The target is an N-acetyltransferase domain-containing protein from Gammaproteobacteria.

Target sequence: MKPDLTGSRIVLRTIGPQDAADLFEIYGNPLTMEFASDPCFTSPAMVVQMMASVVRLEQMGESLEWAIVEREGNRVIGTCGLHSFSETGHSCEVGCLLNAAYWRRGFMSEALGLLFAHATTLGVTCLTADIDADNVRSIALFEKLGFKAHAGRYQRMLPFI

Starting nanobody, numbered sequentially along the chain: EVQLVESGGGVVQPGRSLRLSCAASGFTLSDYSMHWVRQAPGKGLEWIGNIKRGGITRYNPSLKSLVTISRDDSTNTLYLQMNSLRAEDTAIYYCARRSPSKGRFFRDLRGFDSWGKGTLVTVSS

Modelled complex:
């Protein structure tokens, strides 16, 4: 089961139907989606499809995805998650996206700190991230979070517990 | 050449059990996440469950008490055991090999690189 993860300014929680409008604001914005691996959403129906995909991929044991909720405004400002788990479950990939209106205010750093602590409790010892070479903002963030370039991706080791 | 061949379908009475097989060739089953998916008449694809390399299984919550997935690595064969069959379980049943994951979304039923041709199960008295 996927818990809520509480920080000082944000909560990571399960994505639900109530999030549709906020998610469309995020995923329907070309600026926000510039480097995203998913397509920019052209209609609210794509949010419904995204939410269904999140549920099924979690059921398959392939992904765990959270809404990033800003506590002060009580709105979804982004998403983050773990996917592409190795067969042993000790390695996985980090995915994240933040509404461009909320960039450069430390929200993603806080969200990823919560996510990585949780990944450790799941037995994950190796995190990877596939970051576009032109995405200098994300590269800088992940490097500050301890990721290093490795074999065309970014990688960070986590302590074994 | 990767091949998946389902068998064991047919006409079965309500309340009975049935075991489907999926014979794989051209790859080792235990190297992949293997899935069962079905399609009832006039409906979309419905994910049943999977089995991963380590033998861990997961199921669609709506079917969890009715199905069991297993595999025999010595014969490279995947199985679906179905119990207490109902008319609504009438469908074509497919086994499918999961592609390596890329991206975050929209891959739940499109991320399979090999499918069998399916085996029809008809639940009828």
């Amino acid at each position: 089961m996927k818990p809520d993860l509480t920080g000082s300014r944000i909560v990571l929680r399960t994505i639900g139907p109530q999030d549709a409008a906020d998610l469309f604001e995020i995923y329907g914005n070309p600026l926000t989606m510039e480097f995203a691996s998913d397509p920019c959403f052209t209609s609210p129906a794509m949010v419904v499809q995204m939410m269904a995909s999140v549920v099924r991929l979690e059921q398959m044991g392939e992904s765990l995805e959270w809404a990033i909720v800003e506590r002060e405004g009580n709105r979804v400002i982004g998403t983050c998650g773990l996917h592409s788990f190795s067969e042993t479950g000790h390695s996985c990939e980090v995915g994240c996206l933040l509404n461009a209106a909320y960039w450069r205010r430390g929200f993603m750093s806080e969200a990823l700190g919560l996510l990585f602590a949780h990944a450790t409790t799941l037995g994950v010892t190796c995190l990877t991230a596939d970051i576009d070479a032109d995405n200098v903002r994300s590269i800088a963030l992940f490097e500050k979070l301890g990721f290093k370039a490795h074999a065309g991706r970014y990688q960070r080791m986590l302590p074994f517990i | 050449e990767v091949q998946l061949v389902e068998s064991g379908g047919g006409v079965v009475q309500p309340g009975r059990s049935l075991r489907l097989s999926c014979a794989a060739s051209g790859f080792t089953l235990s190297d992949y996440s293997m899935h069962w998916v079905r399609q009832a008449p006039g409906k979309g694809l419905e994910w049943i469950g999977n089995i991963k390399r380590g033998g861990i299984t997961r199921y669609n919550p709506s079917l969890k008490s009715l199905v069991t997935i297993s595999r025999d690595d010595s014969t490279n064969t995947l199985y679906l055991q179905m119990n207490s069959l109902r008319a609504e379980d009438t469908a074509i049943y497919y086994c499918a090999r999961r592609s390596p994951s890329k991206g975050r979304f929209f891959r739940d039923l499109r991320g399979f690189d090999s499918w069998g041709k399916g085996t029809l199960v008809t639940v009828s008295s």

All structures and binding changes here are computational predictions, and none has been measured.

The H35W mutant, modelled with the target, appears to be a much weaker binder than the starting baseline. In CDR1, His35 rests against target Met60, whereas the tryptophan version has no reliable placement on the target. The larger ring may not fit this space.

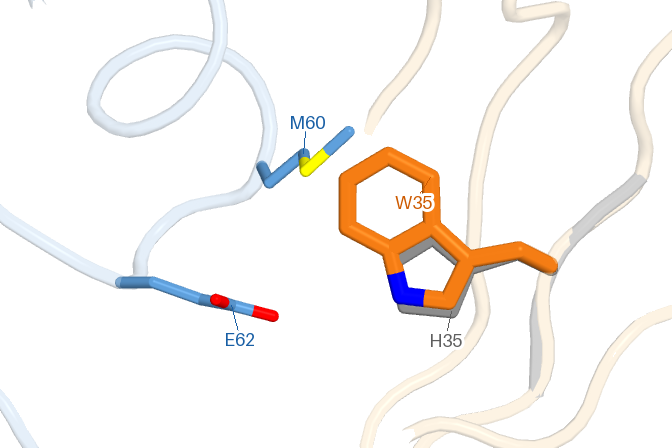
H35W overlaid on the baseline pose near target Met60 and Glu62, with the old side chain gray, the new one orange and target residues blue. Only one of the repeated predictions is pictured each time, with dashes for its possible hydrogen bonds; the description keeps to bonds found in a majority of the models.

The binder bearing F105Q is predicted to fall far short of the baseline. Phe105, in CDR3, sits among target Tyr27, Asp38, Met50, Val54 and Glu65, and its backbone hydrogen-bonds to Asp38. With glutamine the binding mode is uncertain. A polar amide is probably a poor substitute for an aromatic ring in this partly hydrophobic pocket.

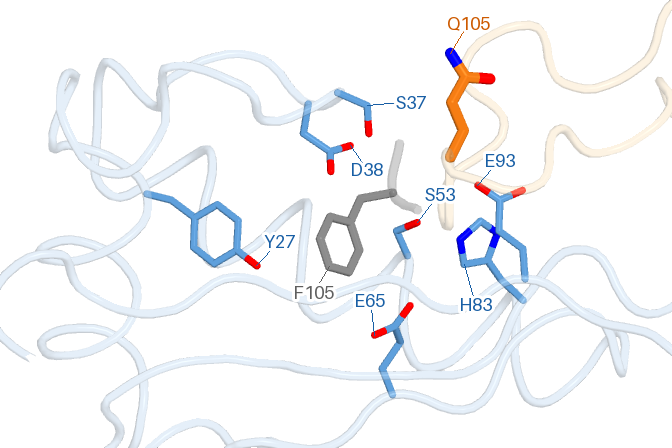
F105Q overlaid on the baseline pose, with target Tyr27, Asp38, Ser53 and Glu65.

Mutant F106V is classed as strongly affinity-reducing in the prediction. Phe106 of CDR3 lies against target Pro39, Phe41, Gln49 and Met50, with a backbone hydrogen bond to Ser53. No dependable complex emerges for valine, which is hydrophobic but presumably too short to cover this patch.

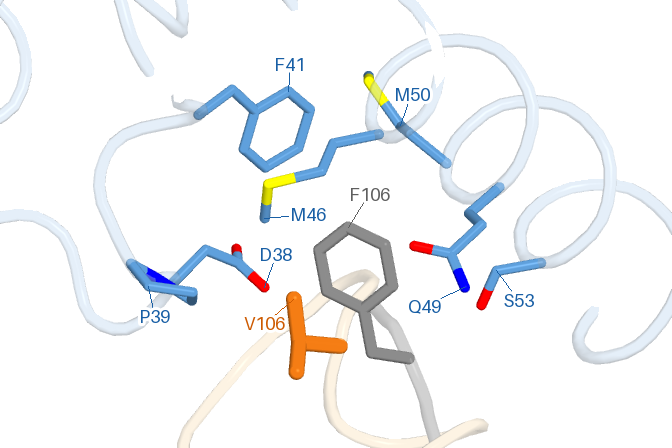
F106V with target Pro39, Phe41, Gln49 and Met50.

In the R104H mutant, the computed interaction is greatly weakened. Arg104 of CDR3 forms a salt bridge with target Glu65, hydrogen-bonds to Thr79 and lies along Gly95 and Cys96. The mutant cannot be placed with confidence. Histidine is shorter and mostly neutral, so it likely lacks both the reach and the charge for this site.

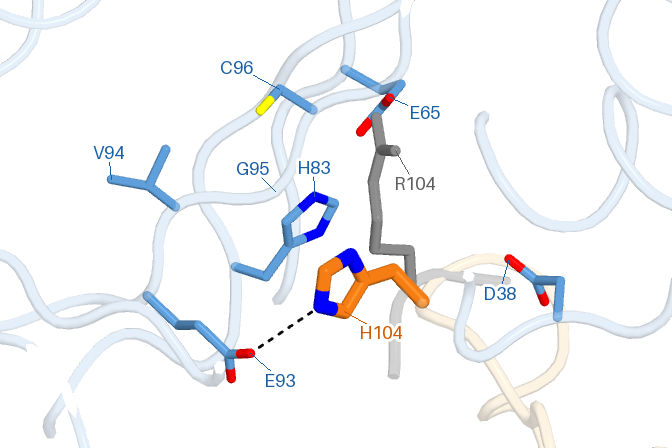
R104H with target Glu65, His83, Gly95 and Cys96.

Given R98K, the binder is expected to bind far worse. Arg98, at the start of CDR3, pairs with target Glu62 in a salt bridge. Lysine keeps the charge yet yields no clear binding mode, suggesting that arginine's length or its broad hydrogen-bonding group matters too.

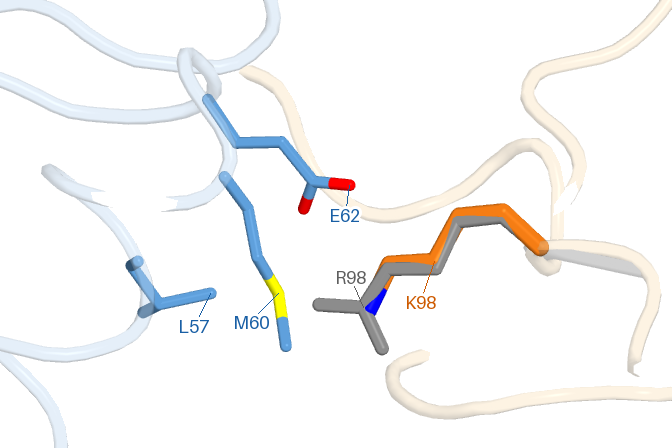
R98K overlaid on the baseline pose, with target Leu57, Met60 and Glu62.

The prediction for D108W places it far below the baseline. Asp108 of CDR3 hydrogen-bonds to target Ser53, forms a salt bridge with Arg56 and touches Leu57, all on a helix. Tryptophan removes the charge and may crowd that helix, though the mutant's geometry is too uncertain to confirm this. The starting design remains the baseline.

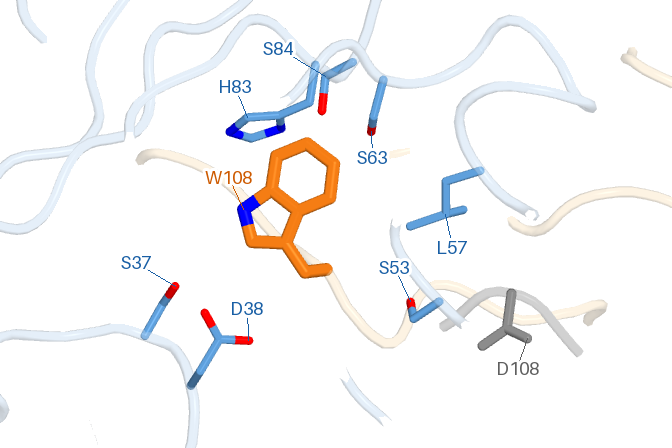
D108W overlaid on the baseline pose, with target Ser53, Leu57, Ser63 and His83.

Modelled in the complex, the R58Y mutant looks like a stronger binder. In CDR2, tyrosine meets target Met60 and Gly61 just as arginine does. Elsewhere, binder Asp108 loses its salt bridge to target Arg56, and binder Leu109 loses contact with the same residue. These contacts do not explain the gain, although a flat ring may suit the uncharged patch better than a flexible cation. R58Y joins the baseline.

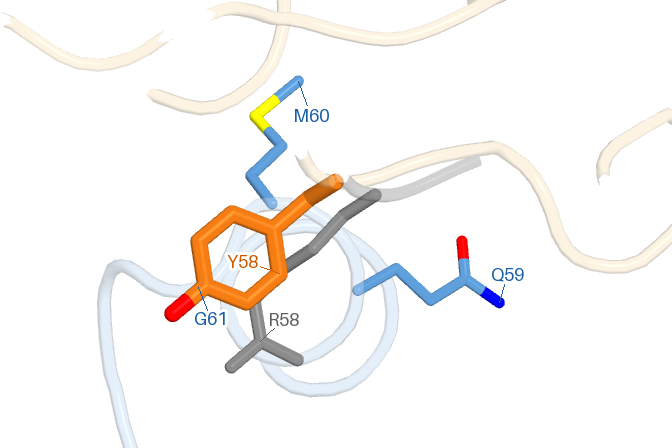
R58Y with target Gln59, Met60 and Gly61.

The binder carrying K52R is predicted to perform about like the baseline. Lys52 of CDR2 has a salt bridge to target Glu62, while arginine instead hydrogen-bonds to the backbone of target Phe85. One polar contact seems to offset the other, and the swap is not kept.

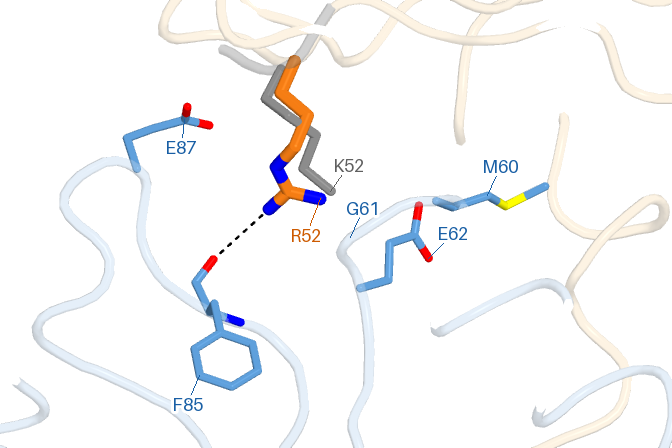
K52R with target Gly61, Glu62, Phe85 and Glu87.

For mutant Y58Q, the computed verdict is a large loss of affinity. The swap removes the CDR2 ring that covers target Met60 and Gly61, and no trustworthy pose remains. Tyrosine and arginine both offer a broad, flat group, and glutamine may simply present too little surface. Tyr58 stays.

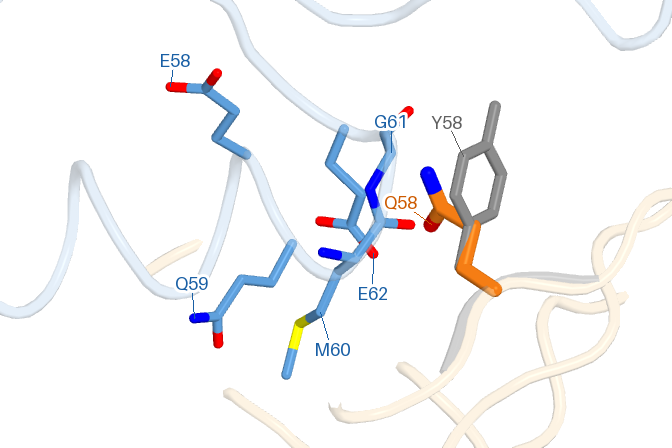
Y58Q overlaid on the baseline pose, with target Gln59, Met60 and Gly61.

With F105R, the modelled interaction is weakened. Arg105 keeps the backbone hydrogen bond to target Asp38 but leaves Tyr27, Met50 and Val54. It instead forms a salt bridge with target Glu65, hydrogen-bonds to Thr79 and touches His83 and Gly95. Binder Phe106 picks up target Tyr27 and Val54 while giving up Phe41 and Gln49, and binder Arg107 loses target Leu57. The new polar contacts apparently do not repay the disturbed packing, so Phe105 stays.

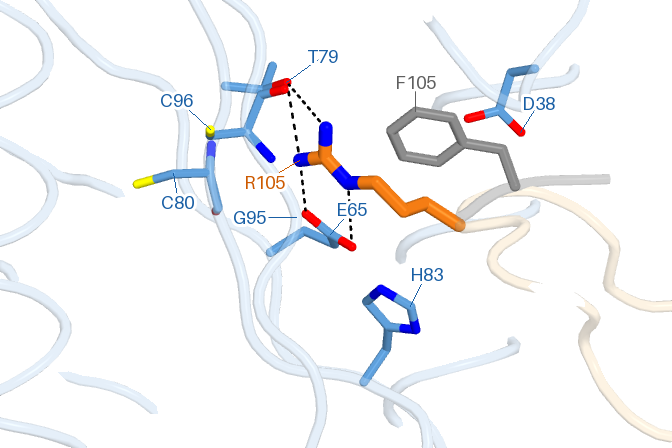
F105R with target Asp38, Glu65, Thr79, His83 and Gly95.

If the binder receives F112R, it is predicted to bind much worse. Phe112, late in CDR3, only grazes target Met60, so its direct contact hardly explains why the mutant has no settled pose. A charge here may disturb hydrophobic packing that supports the loop. The baseline is unchanged.

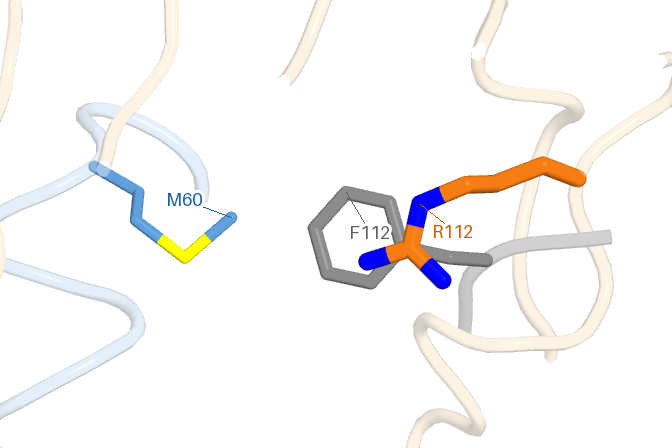
F112R with target Met60.

Computation ranks R107I far beneath the baseline. Arg107 of CDR3 lies against target Leu57, forms a salt bridge with Glu62 and hydrogen-bonds to Ser63. Isoleucine sits on a different patch, made of target Asp38, Phe41, Met46 and Gln49. Binder Arg104 also loses target Cys96, and binder Phe105 loses target Tyr27. Without its charged anchor the loop appears to rearrange, and the contacts it gains do not compensate. Arg107 is retained.

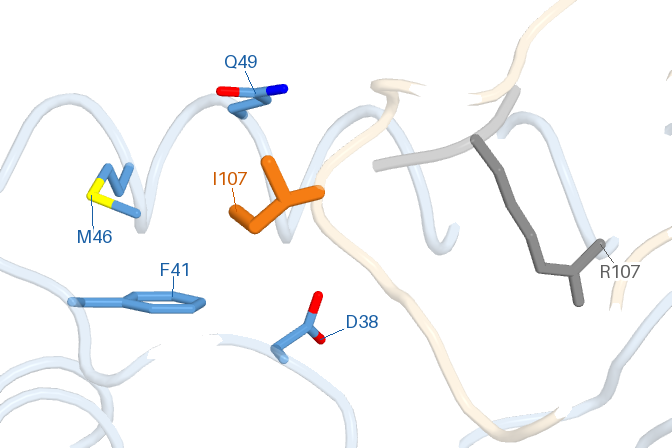
R107I, with the earlier binder overlaid on the new pose, beside target Asp38, Phe41, Met46 and Gln49.

The G103L mutant, modelled on the target, seems to bind more strongly. Gly103 of CDR3 only brushes target Ser37 and Asp38, whereas leucine settles against Asp38. The backbones of binder Lys102 and Arg104 gain hydrogen bonds to target Ser37, and the backbone bond to target Ser53 passes from binder Phe106 to Phe105. Leucine may both add surface and steady a flexible loop. G103L is carried forward with R58Y.

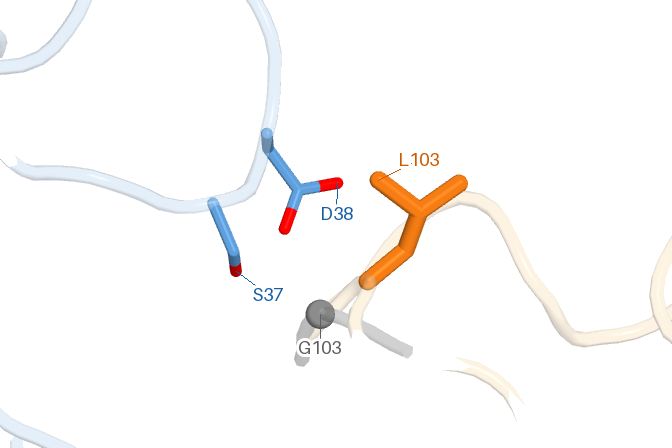
G103L with target Ser37 and Asp38.

The binder with D108H underperforms the baseline by a wide margin in the prediction. Histidine keeps the hydrogen bond to target Ser53 and the contacts with Arg56 and Leu57, and adds Met60. Binder Arg107 also gains target His83, so lost contacts cannot account for the drop. As with D108W, the cause may be added bulk or the missing negative charge near target Arg56. Asp108 stays.

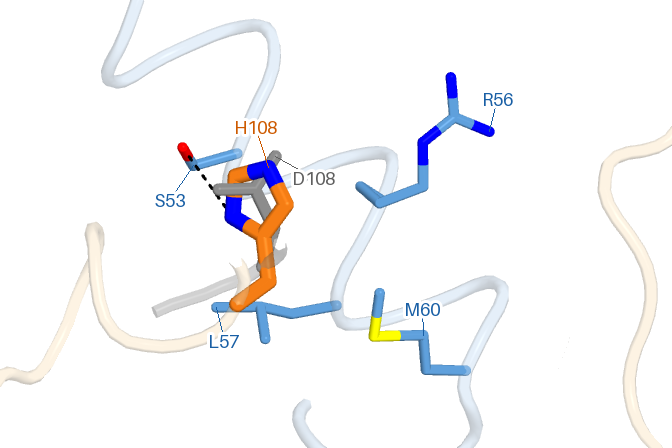
D108H with target Ser53, Arg56, Leu57 and Met60.

Mutant L29F is predicted to be roughly affinity-neutral. Neither leucine nor phenylalanine at this CDR1 position makes a consistent contact with the target, which probably explains the indifference. The swap is not adopted.

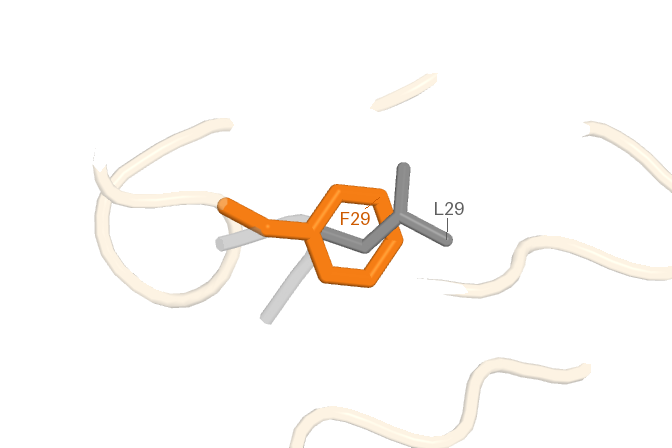
L29F, with no target residue near enough to draw.

In the F112L mutant, the predicted interaction is strengthened. Neither side chain holds a steady target contact in this background, but binder Lys52 gains a salt bridge to target Glu62, binder Arg98 packs against that glutamate, and binder Arg107 hydrogen-bonds to its backbone. The effect is likely indirect: a smaller residue that is still hydrophobic, unlike arginine, may let CDR3 seat better. F112L is kept.

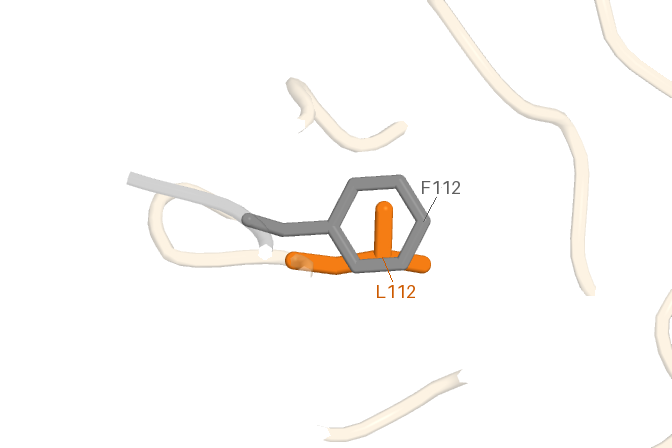
F112L, with no target residue near enough to draw.

The best design overall is R58Y+G103L+F112L, predicted to bind far better than the start.

Final sequence: EVQLVESGGGVVQPGRSLRLSCAASGFTLSDYSMHWVRQAPGKGLEWIGNIKRGGITYYNPSLKSLVTISRDDSTNTLYLQMNSLRAEDTAIYYCARRSPSKLRFFRDLRGLDSWGKGTLVTVSS

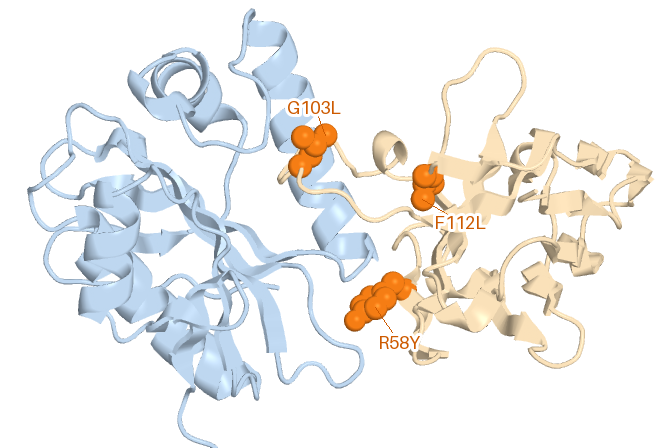
The whole final complex, with the target pale blue, the binder pale orange and the side chains of R58Y+G103L+F112L as orange spheres.

For this target, the predictions favor a CDR3 that combines aromatic packing with arginine anchors. Binder Phe105 and Phe106 cover the hydrophobic surface around target Tyr27, Phe41, Met50 and Val54. Binder Arg104 pairs with target Glu65, while binder Arg98 and Arg107, joined by Lys52, surround target Glu62. Beside target Met60, the preferred binder residues are tyrosine at 58 and histidine rather than tryptophan at 35. Small, acidic Asp108 suits the binder's contact with the target helix, and leucine is favored at binder positions 103 and 112, where it may help shape the loop.

The predictions argue against smaller or polar replacements for the binder's aromatics at 58, 105 and 106, bulkier rings at 35 and 108, a positive charge at 112, and loss of the anchoring arginines, even to lysine at 98. The conservative swaps at 29 and 52 make little difference, and extra contacts alone do not ensure better predicted binding.